# Mutating a nanobody against TonB

The target was TonB from Gammaproteobacteria, a protein that relays energy from the inner membrane to outer-membrane transporters.

Target sequence: MAQRVSPAQEPRVDRAVGRERYLARLLRLIERQKSYPGAARRRNLEGRVEVSFTISCSGAVTDLQVAGGHGMLRKSARRAVQRALPLPAPPSGVKCPTRVRYRMLFELH

The site combined a helical face, running from Ala16 to Glu31, with a strand carrying Arg101, Tyr102, Arg103 and Leu105, and nearby loop residues including Glu46 and Glu107. The binder was a 125-residue nanobody, numbered sequentially along its chain rather than by an antibody scheme.

Starting nanobody: QVQLVESGGGLVQTGGSLRLSCAASGRTRRINAMGWFRQAPGKEREFVSSINWNLDSTFYANSVKGRFTISRDNAKNTVYLQMNSLKAEDTAVYYCAALTSIGLILYSPSTVSYWGQGTQVTVSS

Initially, CDR1 offered arginines to the acidic loop residues, CDR2 touched both strand and helix, and CDR3 lay along the helix. All structures and all gains, losses or neutral effects described here were computed, not measured. Each step mutated the incumbent, the best design up to that point.

## Step 1: G103Y, L104F, Y107W

These CDR3 mutations were predicted to weaken binding greatly. Gly103 and Leu104 had only grazed TonB's Ala24, while Tyr107 rested on its Val17. The mutant could not be placed reliably, so crowding by the larger rings remained a conjecture.

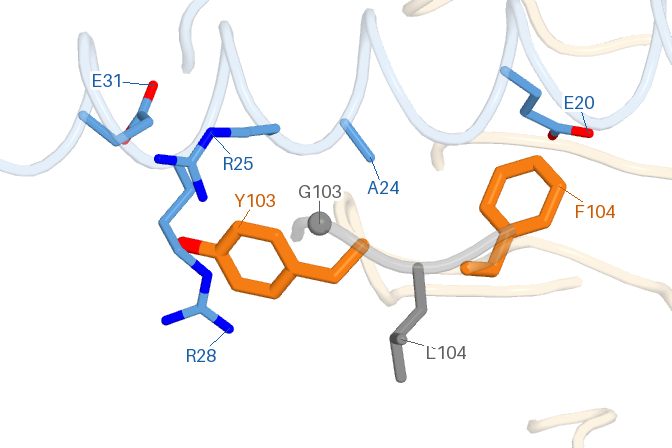
G103Y and L104F near target Ala24 and Arg28, with old side chains in gray, new ones in orange and target residues in blue. Only one of the repeated predictions is pictured each time, with dashes for its possible hydrogen bonds; only those that persist from model to model count as bonds in the text.

## Step 2: S57G, Y107D

This pair gave a poorer predicted binder. In CDR2, glycine removed Ser57's hydrogen bond to TonB's Glu20. In CDR3, Asp107 exchanged tyrosine's contact with target Val17 for a salt bridge to Arg21, which apparently did not cover the losses.

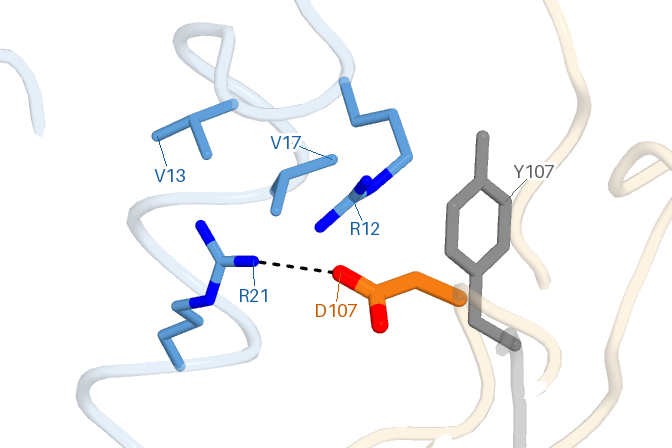
Y107D beside target Val17 and Arg21.

## Step 3: N54G, L55F, F59H

Predicted affinity was far lower after these CDR2 mutations. Asn54 had hydrogen-bonded to TonB's Arg48 and Arg103, Leu55 had nestled against its Glu20, Leu23 and Leu27, and Phe59 had covered its Ala16 and Val17. No dependable complex emerged to show which disturbance mattered. The starting design remained the incumbent.

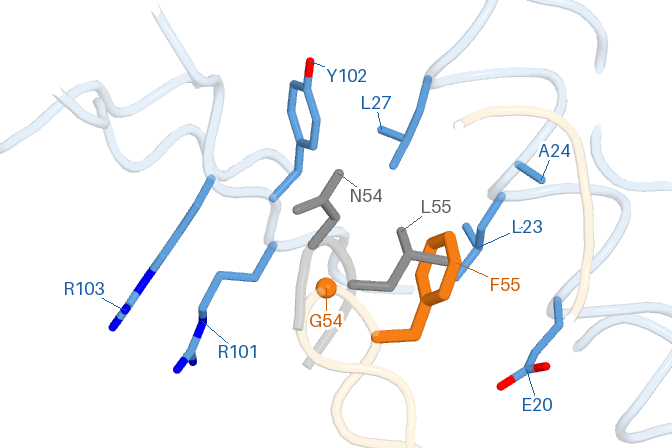
L55F and N54G near target Leu23, Leu27 and Arg103.

## Step 4: W53F, Y107F, S108D

This variant was superior by the score and became the incumbent. Phe53 in CDR2 kept the backbone hydrogen bond to TonB's Arg103, and Phe107 in CDR3 still met its Val17, so neither contact required the original side chain. Asp108 found no lasting partner, and Asn54 lost its bond to target Arg48. The contacts did not explain the gain.

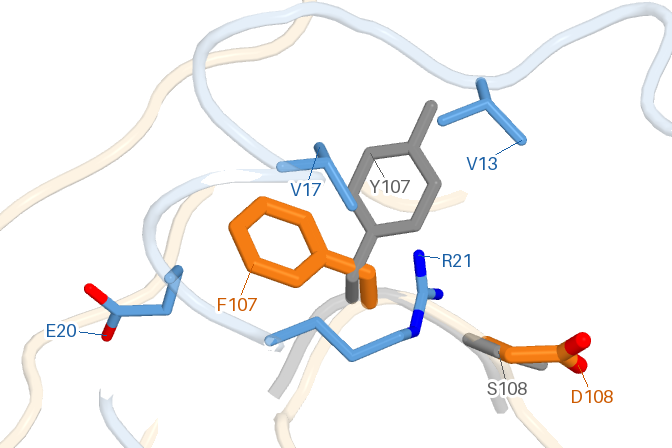
Y107F and S108D near target Val17 and Arg21.

## Step 5: N52Y, G103W, L104Y

The result was a much poorer predicted binder. At positions that had scarcely reached TonB, Tyr52 in CDR2 now hydrogen-bonded to its Glu20 and Trp103 leaned on its Arg28, while Tyr104 stayed unengaged. But the nanobody moved, breaking Ser57's bond to target Glu20 and Ile102's contact with target Leu27. The added bulk seemed to displace existing interactions.

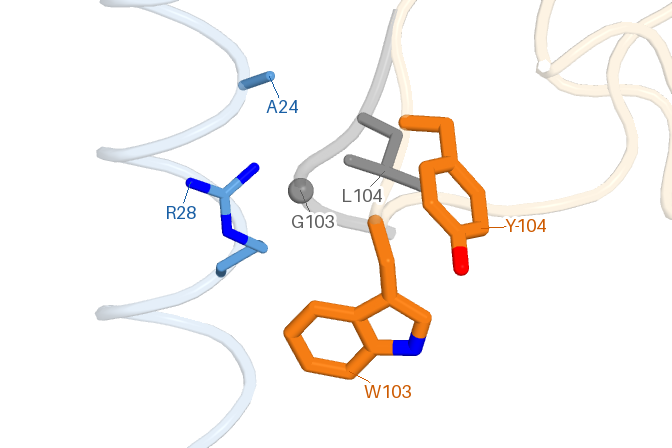
G103W and L104Y near target Ala24 and Arg28.

## Step 6: I105L, F107G, D108E

These CDR3 mutations were far inferior by the score. Leu105 retained isoleucine's contacts with TonB's Glu20 and Arg21 and added Ala24, while Glu108 remained unpaired. Gly107 left target Val17 without its aromatic partner, a plausible cost that a new backbone bond from Gly103 to target Arg28 did not offset.

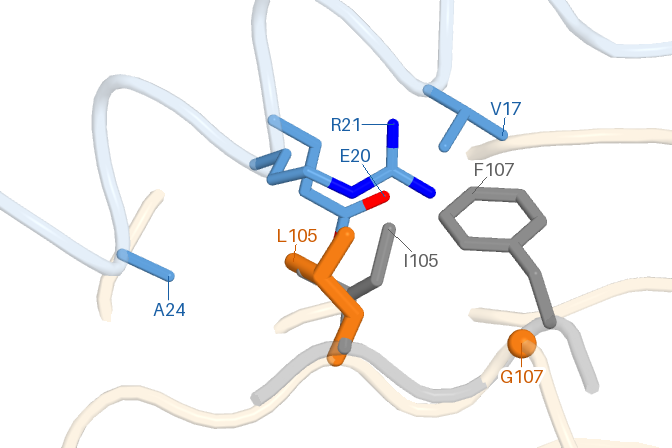
I105L and F107G with target Val17, Glu20, Arg21 and Ala24.

## Step 7: S57P, F59M

The pair was predicted to weaken binding sharply. Met59 lay against TonB's Ala16, Val17 and Glu20, much where phenylalanine had been, and Asn54 regained target Arg48. Pro57 touched target Glu20 but could not donate serine's hydrogen bond. That loss, or proline's constraint on CDR2, may have been responsible.

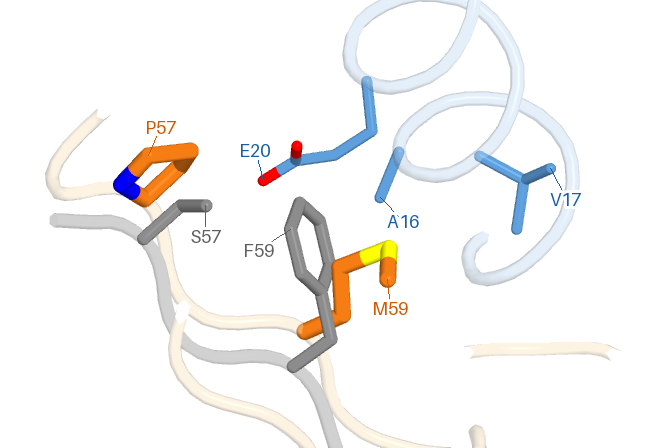
F59M and S57P against target Ala16, Val17 and Glu20.

## Step 8: F53W, D56P, S57N

Predicted affinity fell a long way. The restored Trp53 kept the backbone bond to TonB's Arg103, but proline erased Asp56's salt bridge to that arginine. Asn57, though polar, hardly reached target Glu20. CDR2 had thus lost polar anchors on both strand and helix, a likely explanation.

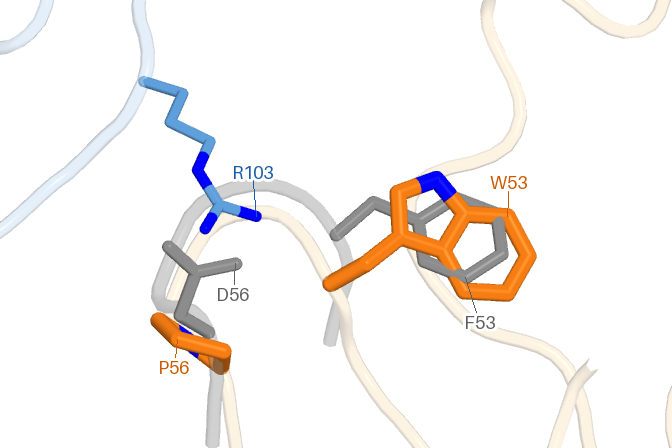
D56P and F53W beside target Arg103.

## Step 9: F53L, F59Y, I105A

This combination was markedly inferior by the score. Tyr59 added a hydrogen bond to TonB's Glu20, Ala105 preserved contact with its Glu20 and Arg21, and Asp108 gained a salt bridge to the latter. However, Leu53 lost the backbone bond to target Arg103 and the nanobody settled differently, suggesting that the hold on the strand had suffered.

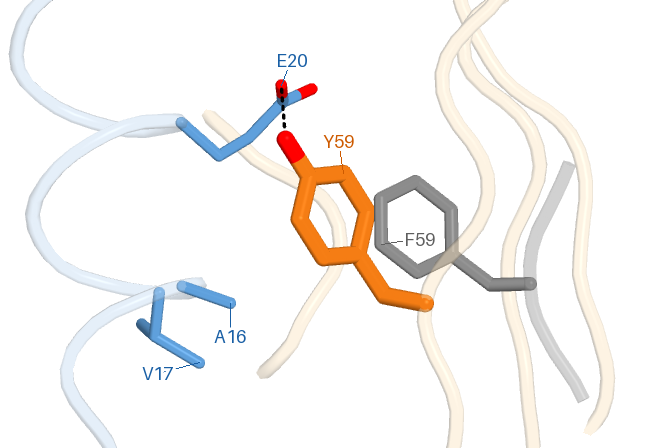
F59Y with target Ala16, Val17 and Glu20.

## Step 10: N54L, I105A

Together these were predicted to strengthen binding, and both entered the incumbent. Leu54 kept asparagine's main-chain bond to TonB's Arg103 while adding contacts with its Leu27 and Tyr102, a hydrophobic surface suited to leucine. Ala105 still touched target Arg21, and Asp108 formed a salt bridge with that arginine. The bridge had also accompanied I105A in step 9, so the smaller residue may have let it form, although neither mutation was tested alone.

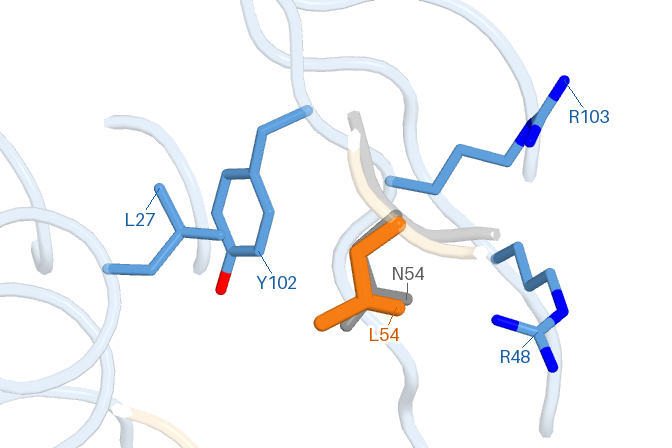
N54L among target Leu27, Tyr102 and Arg103.

## Step 11: R30K, N52Y

Predicted affinity was much lower. Lys30 in CDR1 failed to keep arginine's salt bridge to TonB's Glu107. Tyr52 hydrogen-bonded to target Glu20, as Asn52 did in this incumbent, and also pressed against it. The nanobody repositioned, gaining contacts around target Asp14 and Arg15 but losing Ser57's bond and Phe59's contacts with target Ala16 and Val17. The echo of step 5 suggested that tyrosine was too large here.

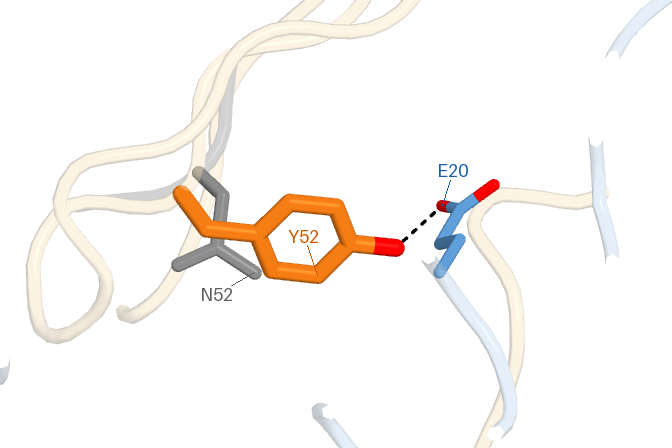
N52Y beside target Glu20.

## Step 12: L55R, L104F

This variant was inferior by the score. Phe104, like leucine, merely brushed TonB's Ala24. Arg55 formed a salt bridge to target Glu20 and reached Tyr102, but both it and Leu54 lost target Leu27, and Ser57's hydrogen bond disappeared. Arginine seemed to compete for the glutamate while disturbing a hydrophobic cluster.

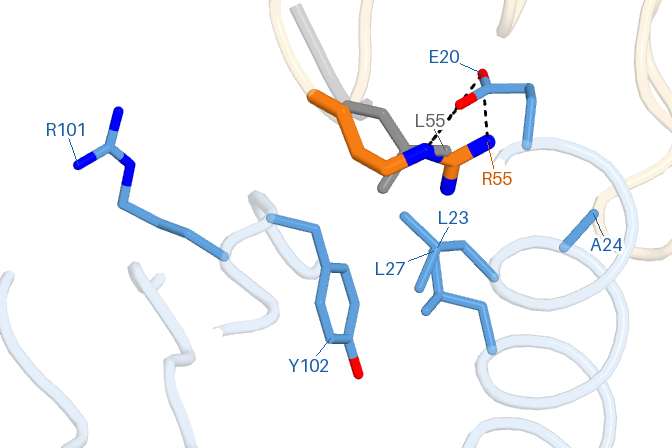
L55R among target Glu20, Leu23, Leu27 and Tyr102.

## Step 13: D56E, I102H

The mutant was a far poorer predicted binder. The longer Glu56 bridged to TonB's Arg101 as well as Arg103, but His102 in CDR3 abandoned isoleucine's seat on target Leu27, Arg28 and Glu31. The binding geometry changed, and Leu54, Ser57 and Ala105 lost helix contacts. A polar ring probably suited that seat badly, though Glu56 could also have contributed.

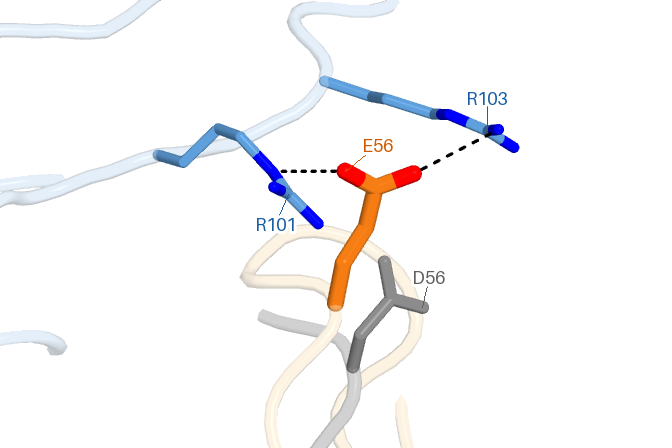
D56E with target Arg101 and Arg103.

## Step 14: R30S, T111D

Predicted affinity was higher, and this variant became the incumbent. Ser30 gave up the salt bridge to TonB's Glu107, showing that it was dispensable in this combination. In CDR3, where Thr111 had been unengaged, Asp111 joined Asp108 in pairing with target Arg21. Leu54 also reached target Leu105. The added charge complementarity was a plausible benefit, but was not isolated.

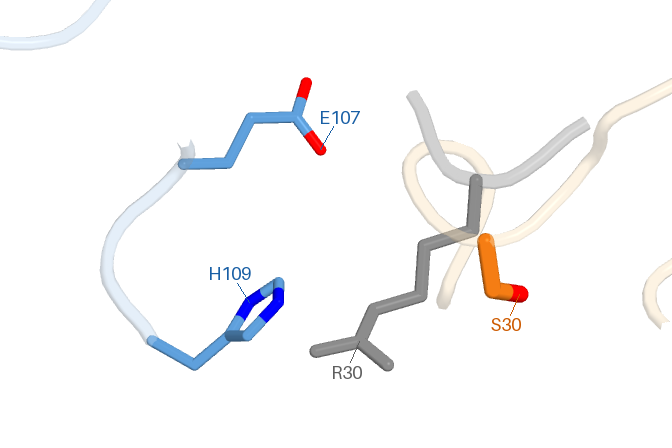
R30S near target Glu107 and His109.

## Step 15: F53D, L55R

These mutations were predicted to weaken binding substantially. Asp53 retained the backbone bond to TonB's Arg103, and Arg55 kept leucine's helix contacts while bridging to target Glu20. Yet Ser57 again lost that glutamate, and Leu54 lost target Leu27 and Leu105, despite new contacts near target Arg12 and Val13. As in step 12, arginine appeared to unsettle its neighbors.

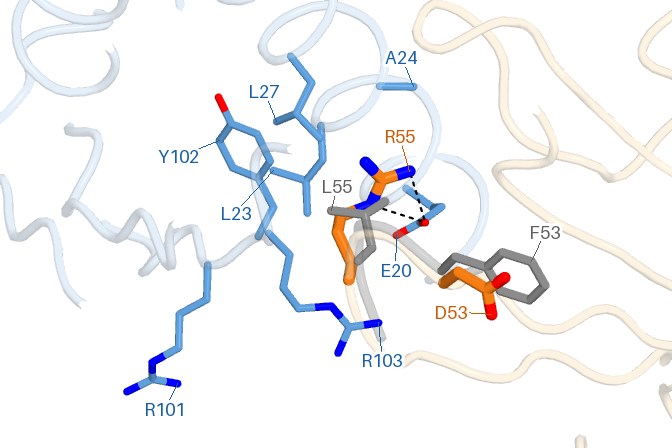
L55R and F53D near target Glu20, Leu27 and Arg103.

## Step 16: L55F, L104P, D108A

This design was far inferior by the score and had no credible modelled placement. The mutations enlarged the residue lying against TonB's Leu23 and Leu27, constrained CDR3 with proline, and removed a salt bridge partner for its Arg21. Step 3 had also contained L55F and lacked a reliable complex, hinting at a poor fit for the ring.

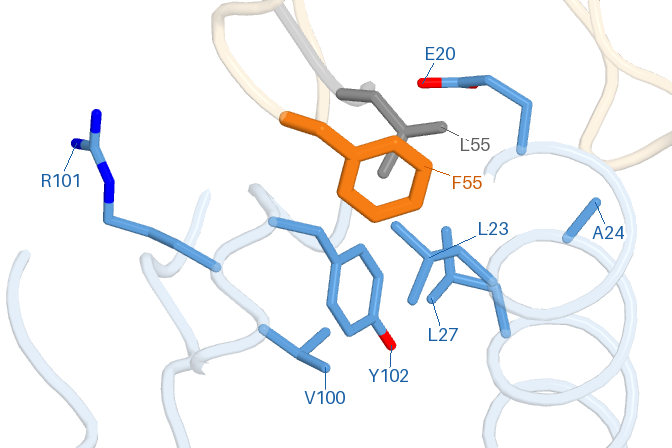
L55F near target Glu20, Leu23 and Leu27.

## Step 17: S101R, A105L, F107L

Predicted affinity dropped steeply with these CDR3 mutations. Arg101, like serine, found no stable partner. Leu105 reached TonB's Ala24 but lacked alanine's backbone bond to its Arg21. Leu107 touched only target Val17, whereas phenylalanine had also spanned Glu20 and Arg21. Leu54, Ser57 and Phe59 lost contacts too, suggesting that the poorer fit spread to CDR2.

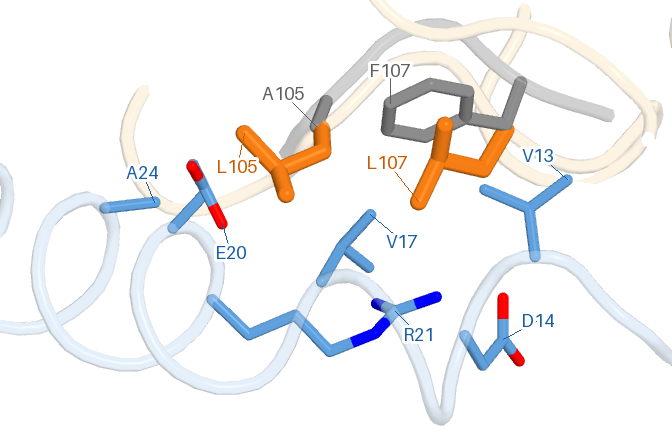
A105L and F107L with target Val17, Glu20, Arg21 and Ala24.

## Step 18: R29K, F59R, F107L

A much poorer predicted binder resulted. Arg29 in CDR1 had bridged to TonB's Glu46 and Glu107, while Phe59 and Phe107 had flanked its Val17. Replacing both rings may have undermined that patch, but the modelled complex was too uncertain to assign a cause.

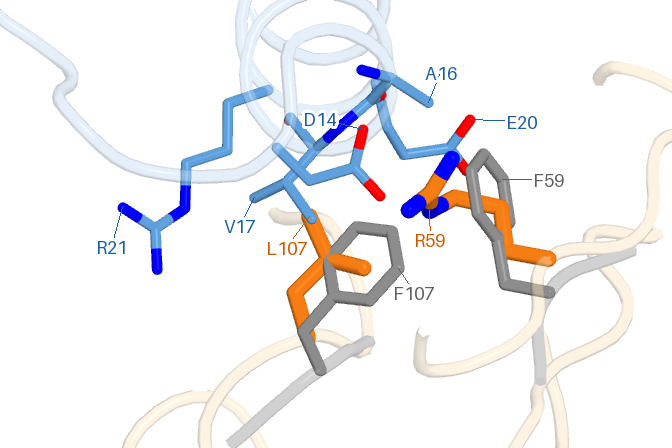
F59R and F107L near target Ala16, Val17 and Glu20.

## Step 19: I102P, F107R, D111Y

These mutations were predicted to weaken binding greatly. Pro102 kept only TonB's Glu31, leaving its Leu27 and Arg28. Arg107 bridged to target Glu20, and Ser57's bond to it vanished. Tyr111 could not replace aspartate's salt bridge to target Arg21, and Asp108's bridge went too. The new ion pair apparently could not repay these losses.

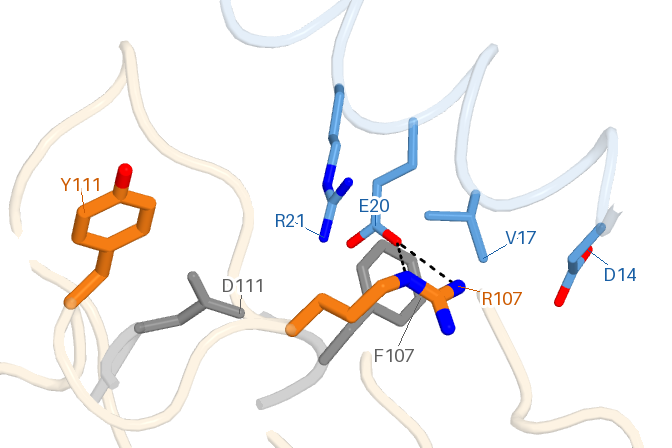
F107R and D111Y near target Val17, Glu20 and Arg21.

## The resulting design

The best design overall came from step 14 and carried R30S, W53F, N54L, I105A, Y107F, S108D and T111D. It was a far better predicted binder than the start, with a confidently modelled interface.

Final nanobody: QVQLVESGGGLVQTGGSLRLSCAASGRTRSINAMGWFRQAPGKEREFVSSINFLLDSTFYANSVKGRFTISRDNAKNTVYLQMNSLKAEDTAVYYCAALTSIGLALFDPSDVSYWGQGTQVTVSS

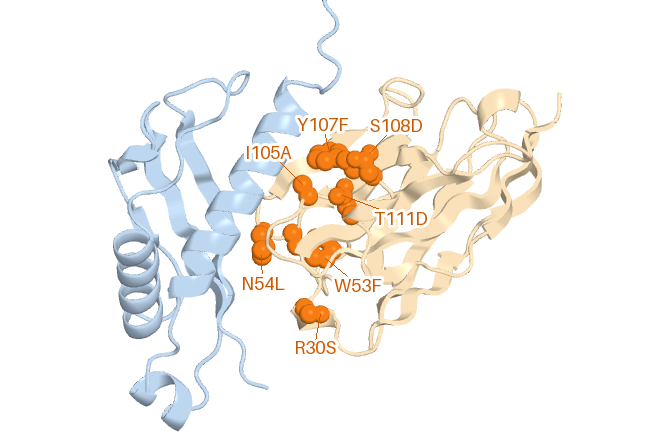
The whole final complex, with TonB in pale blue, the nanobody in pale orange and side chains that differ from the start as orange spheres.

## What the predictions favor against TonB

The predictions favored hydrophobic coverage of the helix, although mutations always came in groups and individual preferences remained inferences. Leu54, Leu55 and Ile102 gathered around TonB's Leu27, while aromatic Phe59 and Phe107 covered the region around its Val17. A small residue at binder position 105 fitted beside target Glu20 and Arg21.

Polar anchors completed the interface. Binder positions 53 and 54 made backbone bonds to target Arg103, with Asp56 pairing with its charge, though framework Arg72 remained close enough for possible repulsion. Ser57 supplied a short hydrogen-bond donor for target Glu20, and every variant seen to lose that bond was a poorer predicted binder. Acidic Asp108 and Asp111 suited target Arg21, while Arg29 served target Glu46 and Glu107.

The predictions disfavored variants with tyrosine at binder position 52, arginine or phenylalanine at 55, proline at 56 or 57, large rings at 103 and 104, histidine or proline at 102, or a nonaromatic residue at 107. Extra salt bridges did not rescue predicted affinity when hydrophobic contacts or the Ser57 bond were lost.